# Side-chain swaps in a minibinder for universal stress protein F

The target is the bacterial universal stress protein F.

Target sequence: MFHDILVPLDLEDPKIWSRALDAAVILARTFDAKLHLLTVLPEFGLPSVAQYFPPDYEEKRRREARMGLETVAKTRLPDDVRFDLIVGEGTVWREILRVAEERRCDLVVMGSHVPGLRDYVLGANATRVAQRARSSVMIVRSEKAA

Starting minibinder: DDDDDEELRRRRLRRAARVAAALVRALRSQSGSPSLSATAITSASSGSATFIIEEDGDPDAIFILRIPD

Modelled complex:
């Protein structure tokens, strides 16, 4: 039924995606699907002088992001689940949509905040992905903090 | 024409319901817990179907399913 599942991860806040990743692993094992783990680095908008540094700084950020994804894969994925790791840059929901089409994902599994918590920042991304994706979208509620 | 459109909508809805049921079944069997219940609320505004899956006693959405044309 599903062959390629995209799982966006905010490496700075695992509680948002932890349950979504668990669900994605179950689905990948059930359907023999490949997981695509994506983290999106924000672009520095109009960069300050420090952000004008350049290629070495951006390369280090991308390397650190990839290492973070590798750690998630090593600690959270069973040996029998196929995966790849993707570092995107830019607007989170736009990069999710772009990667989903590029990798021909037929399902996006992503986390969202519980309604009534502070701000719906990642909820807004989930909403935009659900509205605009050509694939199926599964939004998994994060664990309540309190 | 109207009959054909209605038949297409019914086919899409049945397909979407089968997808939702398969997802719920997969999640329920691996967790070993029947704590998930499926409440299908179809609100197709432009050819998409939406399903809300809840834990028992918690009305928050678990996933939104959109079926492309």
């Amino acid at each position: 039924m599903f062959h390629d599942i995209l799982v966006p991860l905010d490496l700075e806040d695992p509680k948002i995606w932890s349950r979504a990743l668990d669900a994605a692993v179950i689905l990948a094992r059930t359907f023999d699907a490949k997981l695509h783990l994506l983290t999106v680095l924000p672009e520095f908008g109009l960069p300050s002088v420090a952000q004008y540094f350049p290629p070495d700084y951006e390369e280090k950020r991308r390397r650190e992001a990839r290492m973070g994804l590798e750690t998630v894969a090593k600690t959270r994925l069973p040996d029998d689940v196929r995966f790849d790791l993707i570092v995107g840059e830019g607007t989170v929901w736009r990069e999710i949509l772009r990667v989903a089409e590029e990798r021909r994902c037929d399902l996006v599994v992503m986390g969202s905040h519980v309604p009534g918590l502070r701000d719906y920042v990642l909820g807004a991304n989930a909403t935009r992905v659900a509205q605009r994706a050509r694939s199926s979208v599964m939004i998994v509620r994060s664990e309540k903090a309190a | 024409d109207d009959d054909d459109d209605e038949e297409l909508r019914r086919r899409r809805l049945r397909r979407a319901a089968r997808v939702a049921a398969a997802l719920v079944r997969a999640l329920r069997s691996q967790s070993g817990s029947p704590s998930l219940s499926a409440t299908a609320i179809t609100s197709a505004s432009s050819g998409s179907a939406t399903f809300i899956i809840e834990e028992d006693g918690d009305p928050d959405a678990i996933f939104i399913l959109r079926i492309p044309d």

Every structure and every effect on binding described here is computed, and none has been measured.

## The binder's third strand and first helix

What comes of changing the binder's arginine 66 to methionine? The swap is predicted to strengthen binding. Arg66, in the third strand, hydrogen bonds to the backbone of the target's Gln131 and Ala133. Met66 instead rests against Ala130 and forms a backbone hydrogen bond with Val137, while the binder's Ile64 picks up the target's Leu117. In this setting, a flexible nonpolar side chain may help the strand settle against the target. This candidate becomes the parent, the design on which further swaps are made.

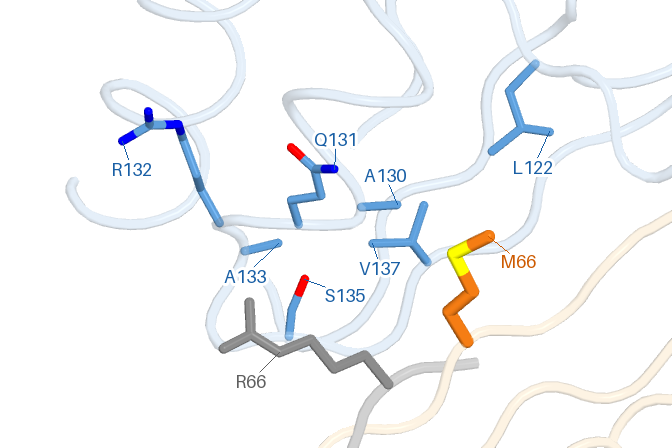
Arginine 66 to methionine near the target's Ala130, Gln131, Ala133 and Val137, with the old side chain gray, the new one orange and target residues blue. Throughout, dashed lines are the polar contacts of just the one model drawn; the description keeps to bonds found in a majority of the models.

How does the binder fare with leucine 23 to alanine and isoleucine 52 to threonine? The pair is expected to hurt. In the parent, the helix residue Leu23 lies against the target's Phe2, Leu27 and Met138, and Ile52 in the second strand meets its Tyr120. The candidate has no reliably placed complex. Both swaps remove nonpolar surface, a plausible cost, though neither can be blamed alone.

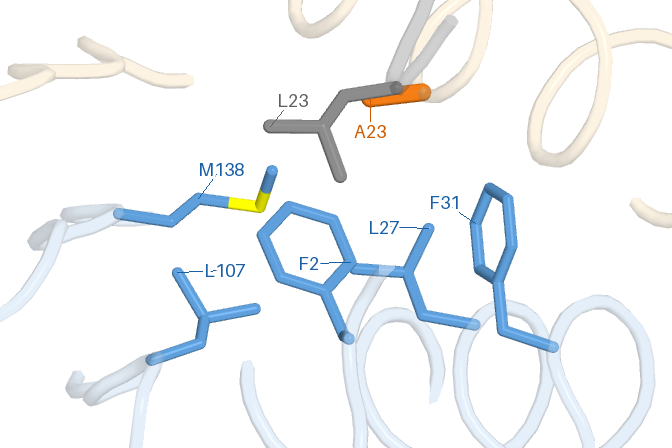
Leucine 23 to alanine, with the target's Phe2, Leu27 and Met138.

What about alanine 22 to leucine with leucine 23 to phenylalanine? This candidate is predicted to bind more weakly. Leu22 trades the target's Met1 for Phe31, and Phe23 keeps leucine's partners while adding Phe31 and Leu107. In a binder loop, Asp60 also gains contacts with the target's Arg141 and Lys144. These additions do not explain the loss, although two larger neighbors might crowd the helix.

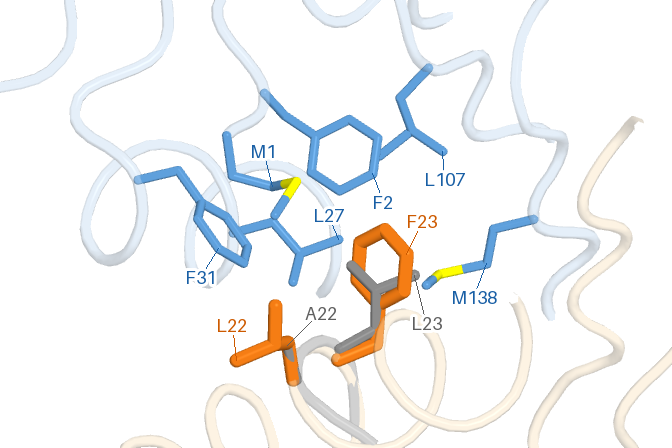
Leucine 23 to phenylalanine and alanine 22 to leucine, beside the target's Met1, Phe2, Phe31 and Leu107.

## Along the third strand and the loop before it

Can the binder take alanine 61 to leucine together with leucine 65 to threonine? The combination is computed to be highly unfavorable. The parent's Ala61 sits in the loop against the target's Leu117, and its Leu65 reaches from the strand to the target's Met138. With the swaps, the docking becomes uncertain. Leucine may be too large for the first site, or threonine too short and polar for the second.

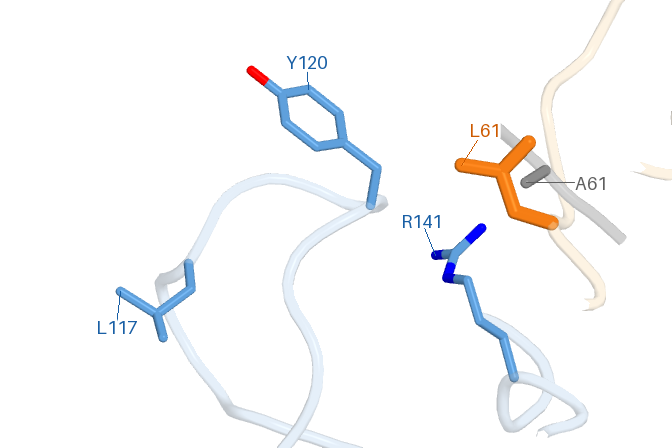
Alanine 61 to leucine, with the target's Leu117, Tyr120 and Arg141.

What happens with phenylalanine 63 to isoleucine and isoleucine 67 to lysine? Binding is predicted to weaken greatly, and no dependable arrangement of the two proteins emerges. In the parent, Phe63 covers the target's Met138 and Val140, while Ile67 only grazes its Ser136. Losing a broad ring over nonpolar residues is a likely cost, but lysine also brings a charge and is less suited to a strand than isoleucine.

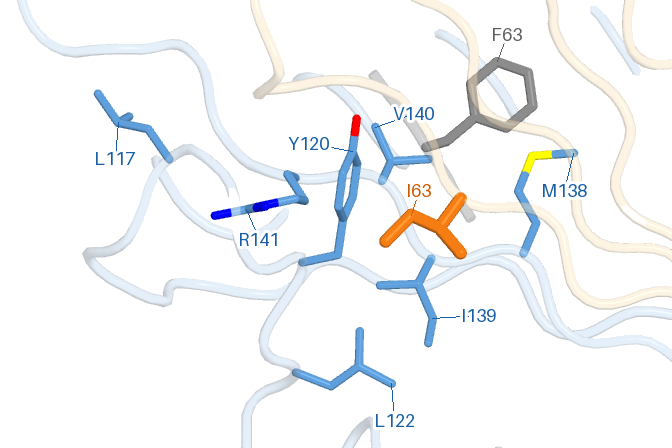
Phenylalanine 63 to isoleucine, near the target's Met138 and Val140.

How do glutamate 55 to proline and isoleucine 64 to histidine compare with the parent? They are far inferior by the score. Glu55, in a loop, has no lasting contact in this parent. Ile64 lies against the target's Leu117 and Tyr120 and pairs its backbone with Ile139. The candidate cannot be placed with confidence. A polar ring may suit that greasy patch poorly, and proline could distort the loop.

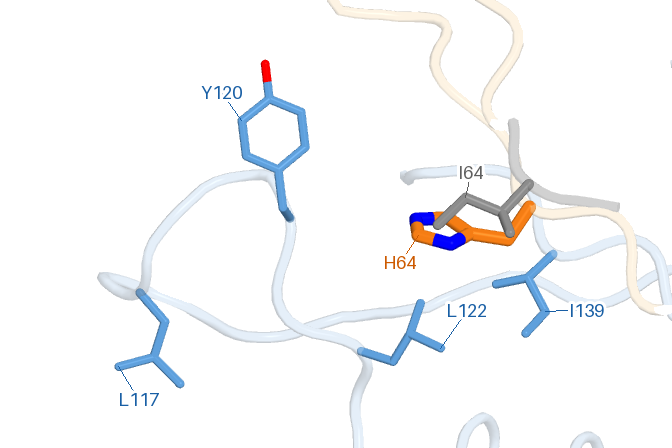
Isoleucine 64 to histidine, with the target's Leu117, Tyr120 and Ile139.

What does isoleucine 67 to tyrosine do by itself? It is expected to hurt, and it leaves the binder's position on the target unsettled. Ile67 merely brushes the target's Ser136, so lost contact is a poor explanation. Its branched side chain may instead support the binder's own strand or fold.

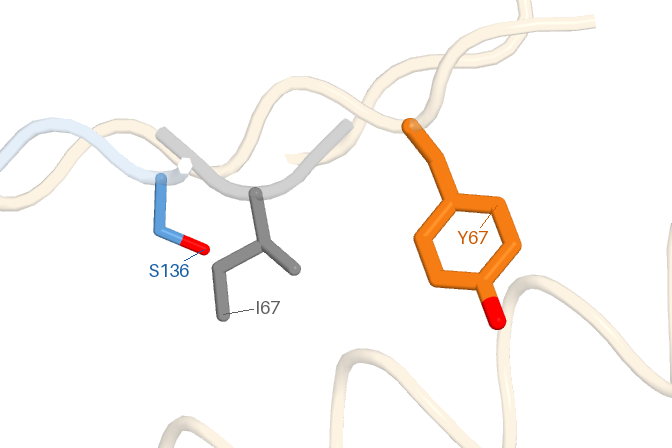
Isoleucine 67 to tyrosine beside the target's Ser136, with the variant laid onto the parent's pose.

And aspartate 58 to tyrosine with alanine 61 to lysine, both in the loop? This pair is predicted to weaken binding. Asp58 forms a salt bridge with the target's Arg141, whereas Tyr58 finds no consistent partner. Lys61 leaves the target's Leu117 and only skims Arg19. The binder's Ile64 loses Leu117 too, although its Asp60 gains contacts with Arg19 and Lys144. Removing a negative charge and adding a positive one probably suits this basic region badly. Met66 is still the only swap retained.

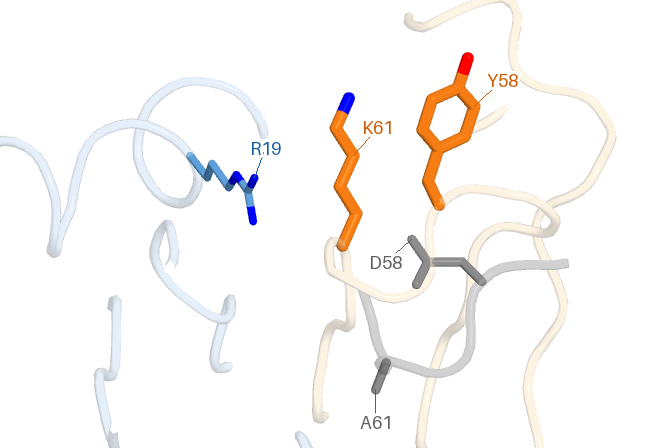
Alanine 61 to lysine and aspartate 58 to tyrosine with the target's Arg19, the old binder laid onto the new pose.

## The helix face and the strands beside it

What is the effect of leucine 23 to valine with isoleucine 52 to valine? The candidate is predicted to bind more tightly and becomes the parent. Val23 keeps the target's Phe2 but lets go of Leu27 and Met138, and Val52 no longer holds Tyr120. Meanwhile the binder's Ala22 gains the target's Phe31. The contacts do not readily explain the improvement. Slightly smaller side chains that stay nonpolar may let the binder seat more comfortably, though either swap could be responsible.

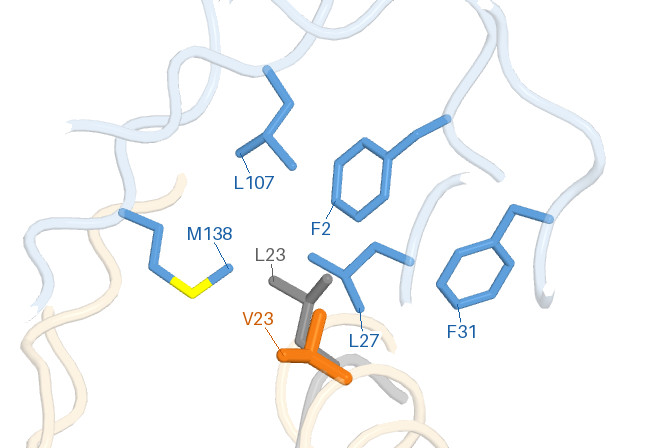
Leucine 23 to valine, among the target's Phe2, Leu27, Phe31 and Met138.

How does the third strand respond to isoleucine 64 to threonine and isoleucine 67 to leucine? The result is inferior by the score. Thr64 preserves the backbone hydrogen bond to the target's Ile139 but loses the side-chain contact with Leu117. Leu67 is as marginal against the target's Ser136 as isoleucine. The lost nonpolar contact is the visible cost, but position 67 could contribute through the binder's own structure.

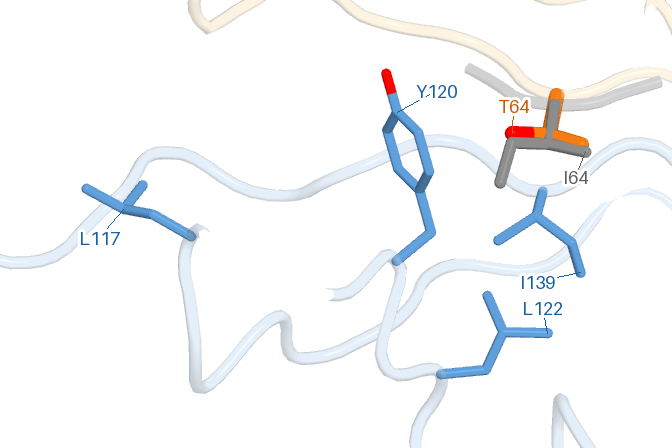
Isoleucine 64 to threonine, with the target's Leu117 and Ile139.

Does glutamine 30 to tyrosine, in the helix, make a difference? Predicted binding is essentially unchanged, and the parent keeps glutamine. Both side chains lean on the target's Ile26. The ring finds no additional partner, which suggests that this position has room for bulk without rewarding it.

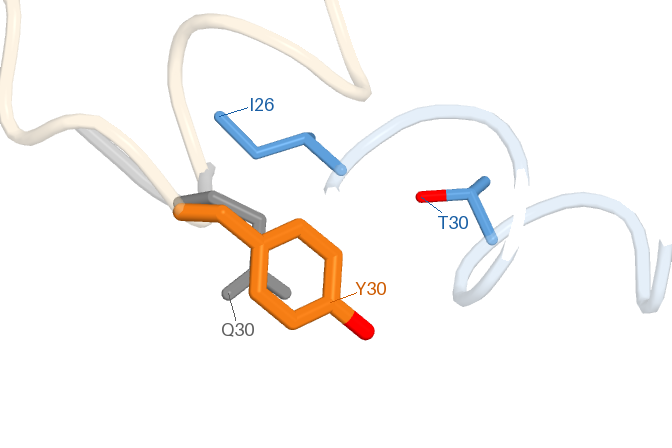
Glutamine 30 to tyrosine, next to the target's Ile26 and Thr30.

What follows from valine 23 to tyrosine with isoleucine 64 to valine? The pair is expected to hurt badly, and the modelled complex becomes unreliable. The parent's Val23 touches the target's Phe2, while its Ile64 meets Leu117 and bonds to the Ile139 backbone. Tyrosine may force too much bulk and a hydroxyl into a nonpolar site, and valine may fall short of Leu117. The two effects cannot be separated.

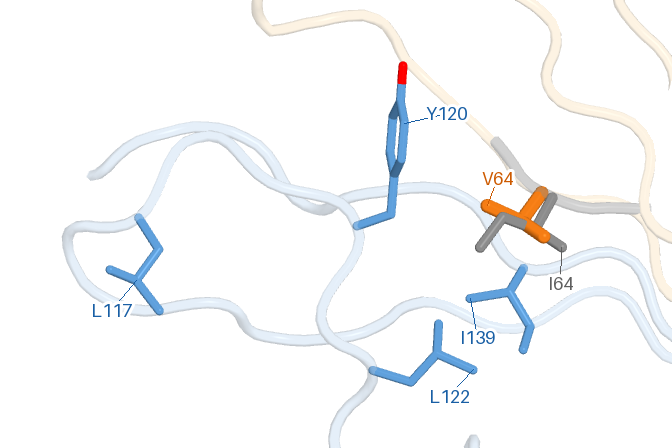
Isoleucine 64 to valine, near the target's Leu117, Tyr120 and Ile139.

What about serine 31 to methionine at the end of the helix, with serine 33 to leucine in the adjoining loop? Together they are predicted to strengthen binding greatly, and both pass into the parent. Neither serine has a stable contact with the target. Met31 now reaches the target's Ile26, while Leu33 remains without a partner. Farther away, the binder's Pro59 gains a backbone hydrogen bond to the target's Arg141. Extending the helix's nonpolar face with methionine is an appealing explanation, but leucine could also help by shaping the loop.

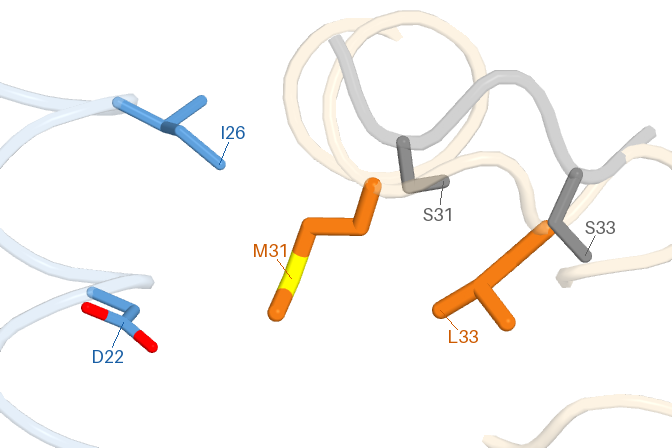
Serine 31 to methionine and serine 33 to leucine, with the target's Asp22 and Ile26.

## Around the target's Arg19 and Arg141

How do valine 19 to isoleucine and isoleucine 62 to leucine perform? The candidate is superior by the score and takes over as the parent. On the helix, Ile19 keeps valine's contacts with the target's Met1 and Phe2. On the strand, Leu62 retains the packing and backbone bond with the target's Arg141 and also reaches Arg19.

Elsewhere, the binder's Val23 gains the target's Leu27, Ile41 gains Tyr120, and Asp58 forms its salt bridge with Arg141. Backbone hydrogen bonds from the binder's Pro59 and Asp60, to Arg141 and Arg19 respectively, drop away. The benefit may come from a better overall fit, with neither swap isolated as its source.

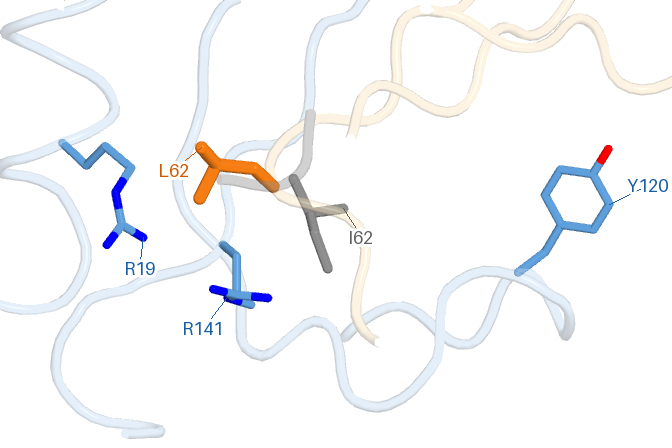
Isoleucine 62 to leucine, with the target's Arg19, Tyr120 and Arg141.

What do leucine 27 to isoleucine and leucine 62 to aspartate bring? They are computed to be unfavorable. Asp62 keeps the backbone bond and replaces leucine's packing with salt bridges to the target's Arg19 and Arg141. On the helix, the binder's Leu27 touches the target's Ala23, Ile26, Leu27 and Met138, but Ile27 holds only the target's Leu27. The salt bridges may not repay the lost packing, as charged groups pay a price for shedding water.

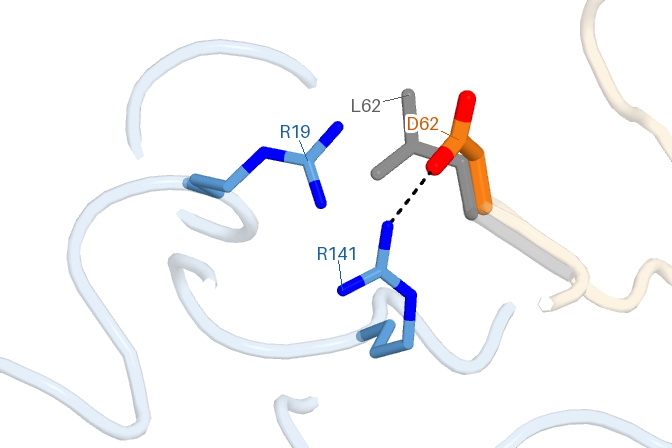
Leucine 62 to aspartate, with the target's Arg19 and Arg141.

## The helix, the loop and the far end of the third strand

What happens with glutamine 30 to histidine and methionine 66 to arginine? Binding is expected to stay about level, so neither is adopted. His30 stays against the target's Ile26 but lacks glutamine's hydrogen bond to Thr30. Arg66 keeps the contact with the target's Ala130 and the backbone bond to Val137, trading packing on Val137 and Ile139 for hydrogen bonds to the Ala130 and Ala133 backbone. With the strand paired either way, methionine's earlier advantage may depend on its surroundings.

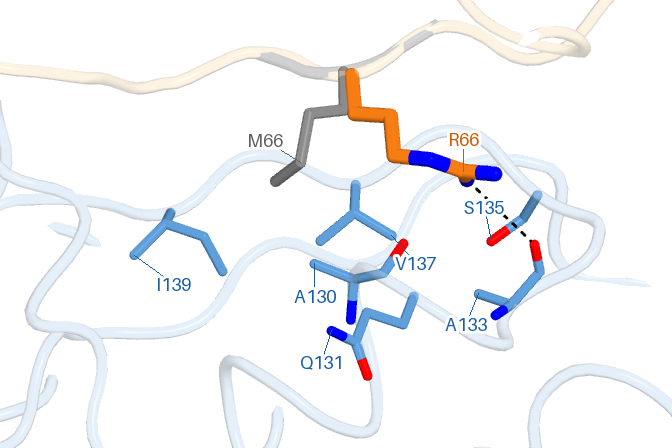
Methionine 66 to arginine, near the target's Ala130, Ala133, Val137 and Ile139.

How does leucine 27 to isoleucine fare alongside proline 68 to isoleucine? This candidate is predicted to bind much more weakly. Ile27 makes only glancing contact with leucine's four partners, and the binder's Met31 loses the target's Ala23. Pro68 rests on the target's Ser135 and Ser136, whereas Ile68 rests on Ser135 and makes a backbone hydrogen bond to Ser136. Both candidates with Ile27 lose helix packing, which suggests that leucine's shape matters, though removing the rigid proline may add to the damage.

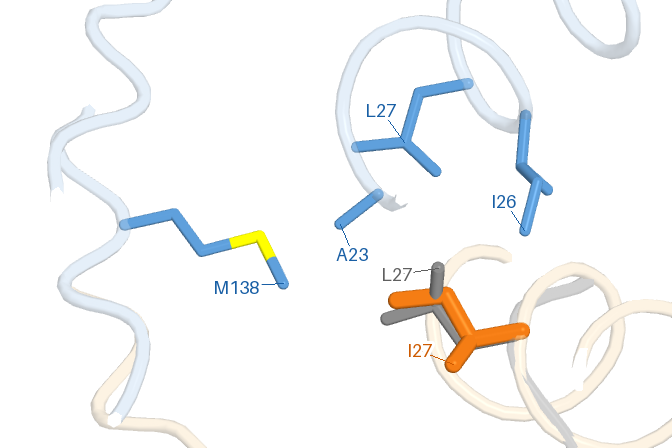
Leucine 27 to isoleucine, facing the target's Ala23, Ile26, Leu27 and Met138.

And aspartate 60 to glutamate with methionine 66 to arginine? The pair is computed to be roughly neutral, and the parent stands. Glu60 keeps aspartate's packing and backbone bond with the target's Arg141 and adds a salt bridge, but loses Leu117. Arg66 again holds the target's Ala130 and the Val137 backbone, exchanging its other packing for a hydrogen bond to the Ala130 backbone. Polar gains and nonpolar losses may simply balance.

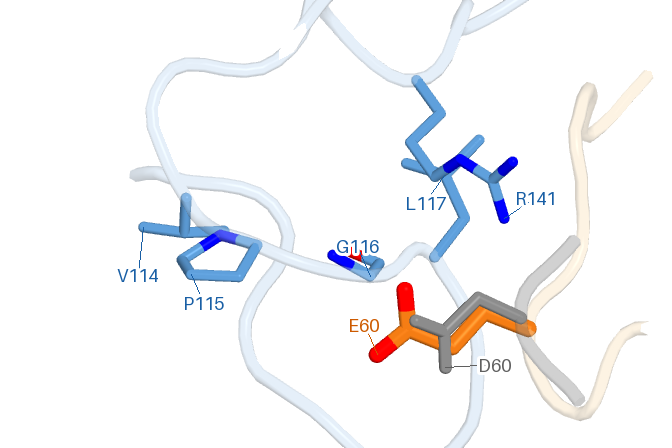
Aspartate 60 to glutamate, with the target's Leu117 and Arg141.

## What this target asks of a binder

The best design carries Ile19, Val23, Met31, Leu33, Val52, Leu62 and Met66. It is predicted to bind much more tightly than the starting design, with a confidently modelled interface.

Final sequence: DDDDDEELRRRRLRRAARIAAAVVRALRSQMGLPSLSATAITSASSGSATFVIEEDGDPDALFILMIPD

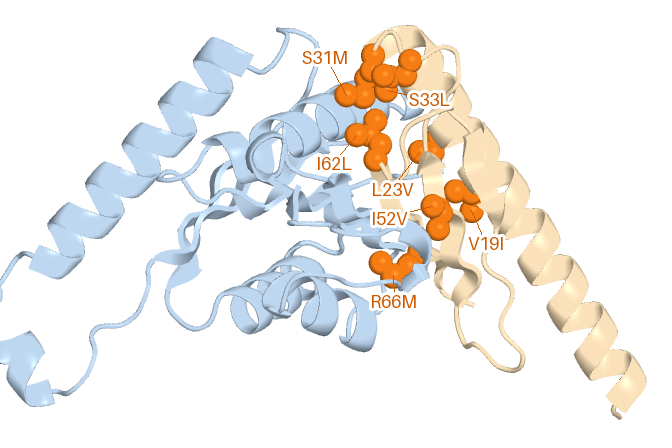
The final complex, with the target pale blue, the binder pale orange and the side chains that differ from the start as orange spheres.

The predictions favor a binder strand that pairs with the target's backbone, joining positions 62, 64 and 66 to its Arg141, Ile139 and Val137. The preferred side chains are nonpolar: leucine at 62, isoleucine at 64, and Phe63 and Leu65 over the target's Met138. Methionine suits 66, though arginine appears tolerable in the later design. Ile67 is worth keeping despite its faint contact, as is Pro68. In the preceding loop, the favored arrangement keeps acidic residues at 58 and 60 near the target's Arg141 and a small alanine at 61.

On the helix, the predictions favor a closely fitted nonpolar face. The binder's Ile19 and Ala22 cover the target's Met1, Phe2 and Phe31, while its Val23, Leu27 and Met31 meet the patch formed by the target's Ala23, Ile26 and Leu27. Position 30 is permissive.

Most of the evidence comes from paired swaps, so the warnings are tentative. The predictions argue against alanine or aromatic rings at 23, isoleucine at 27, bulk or positive charge at 61, and shorter or polar side chains from 63 through 65. They give no support to trading snug nonpolar packing for extra salt bridges.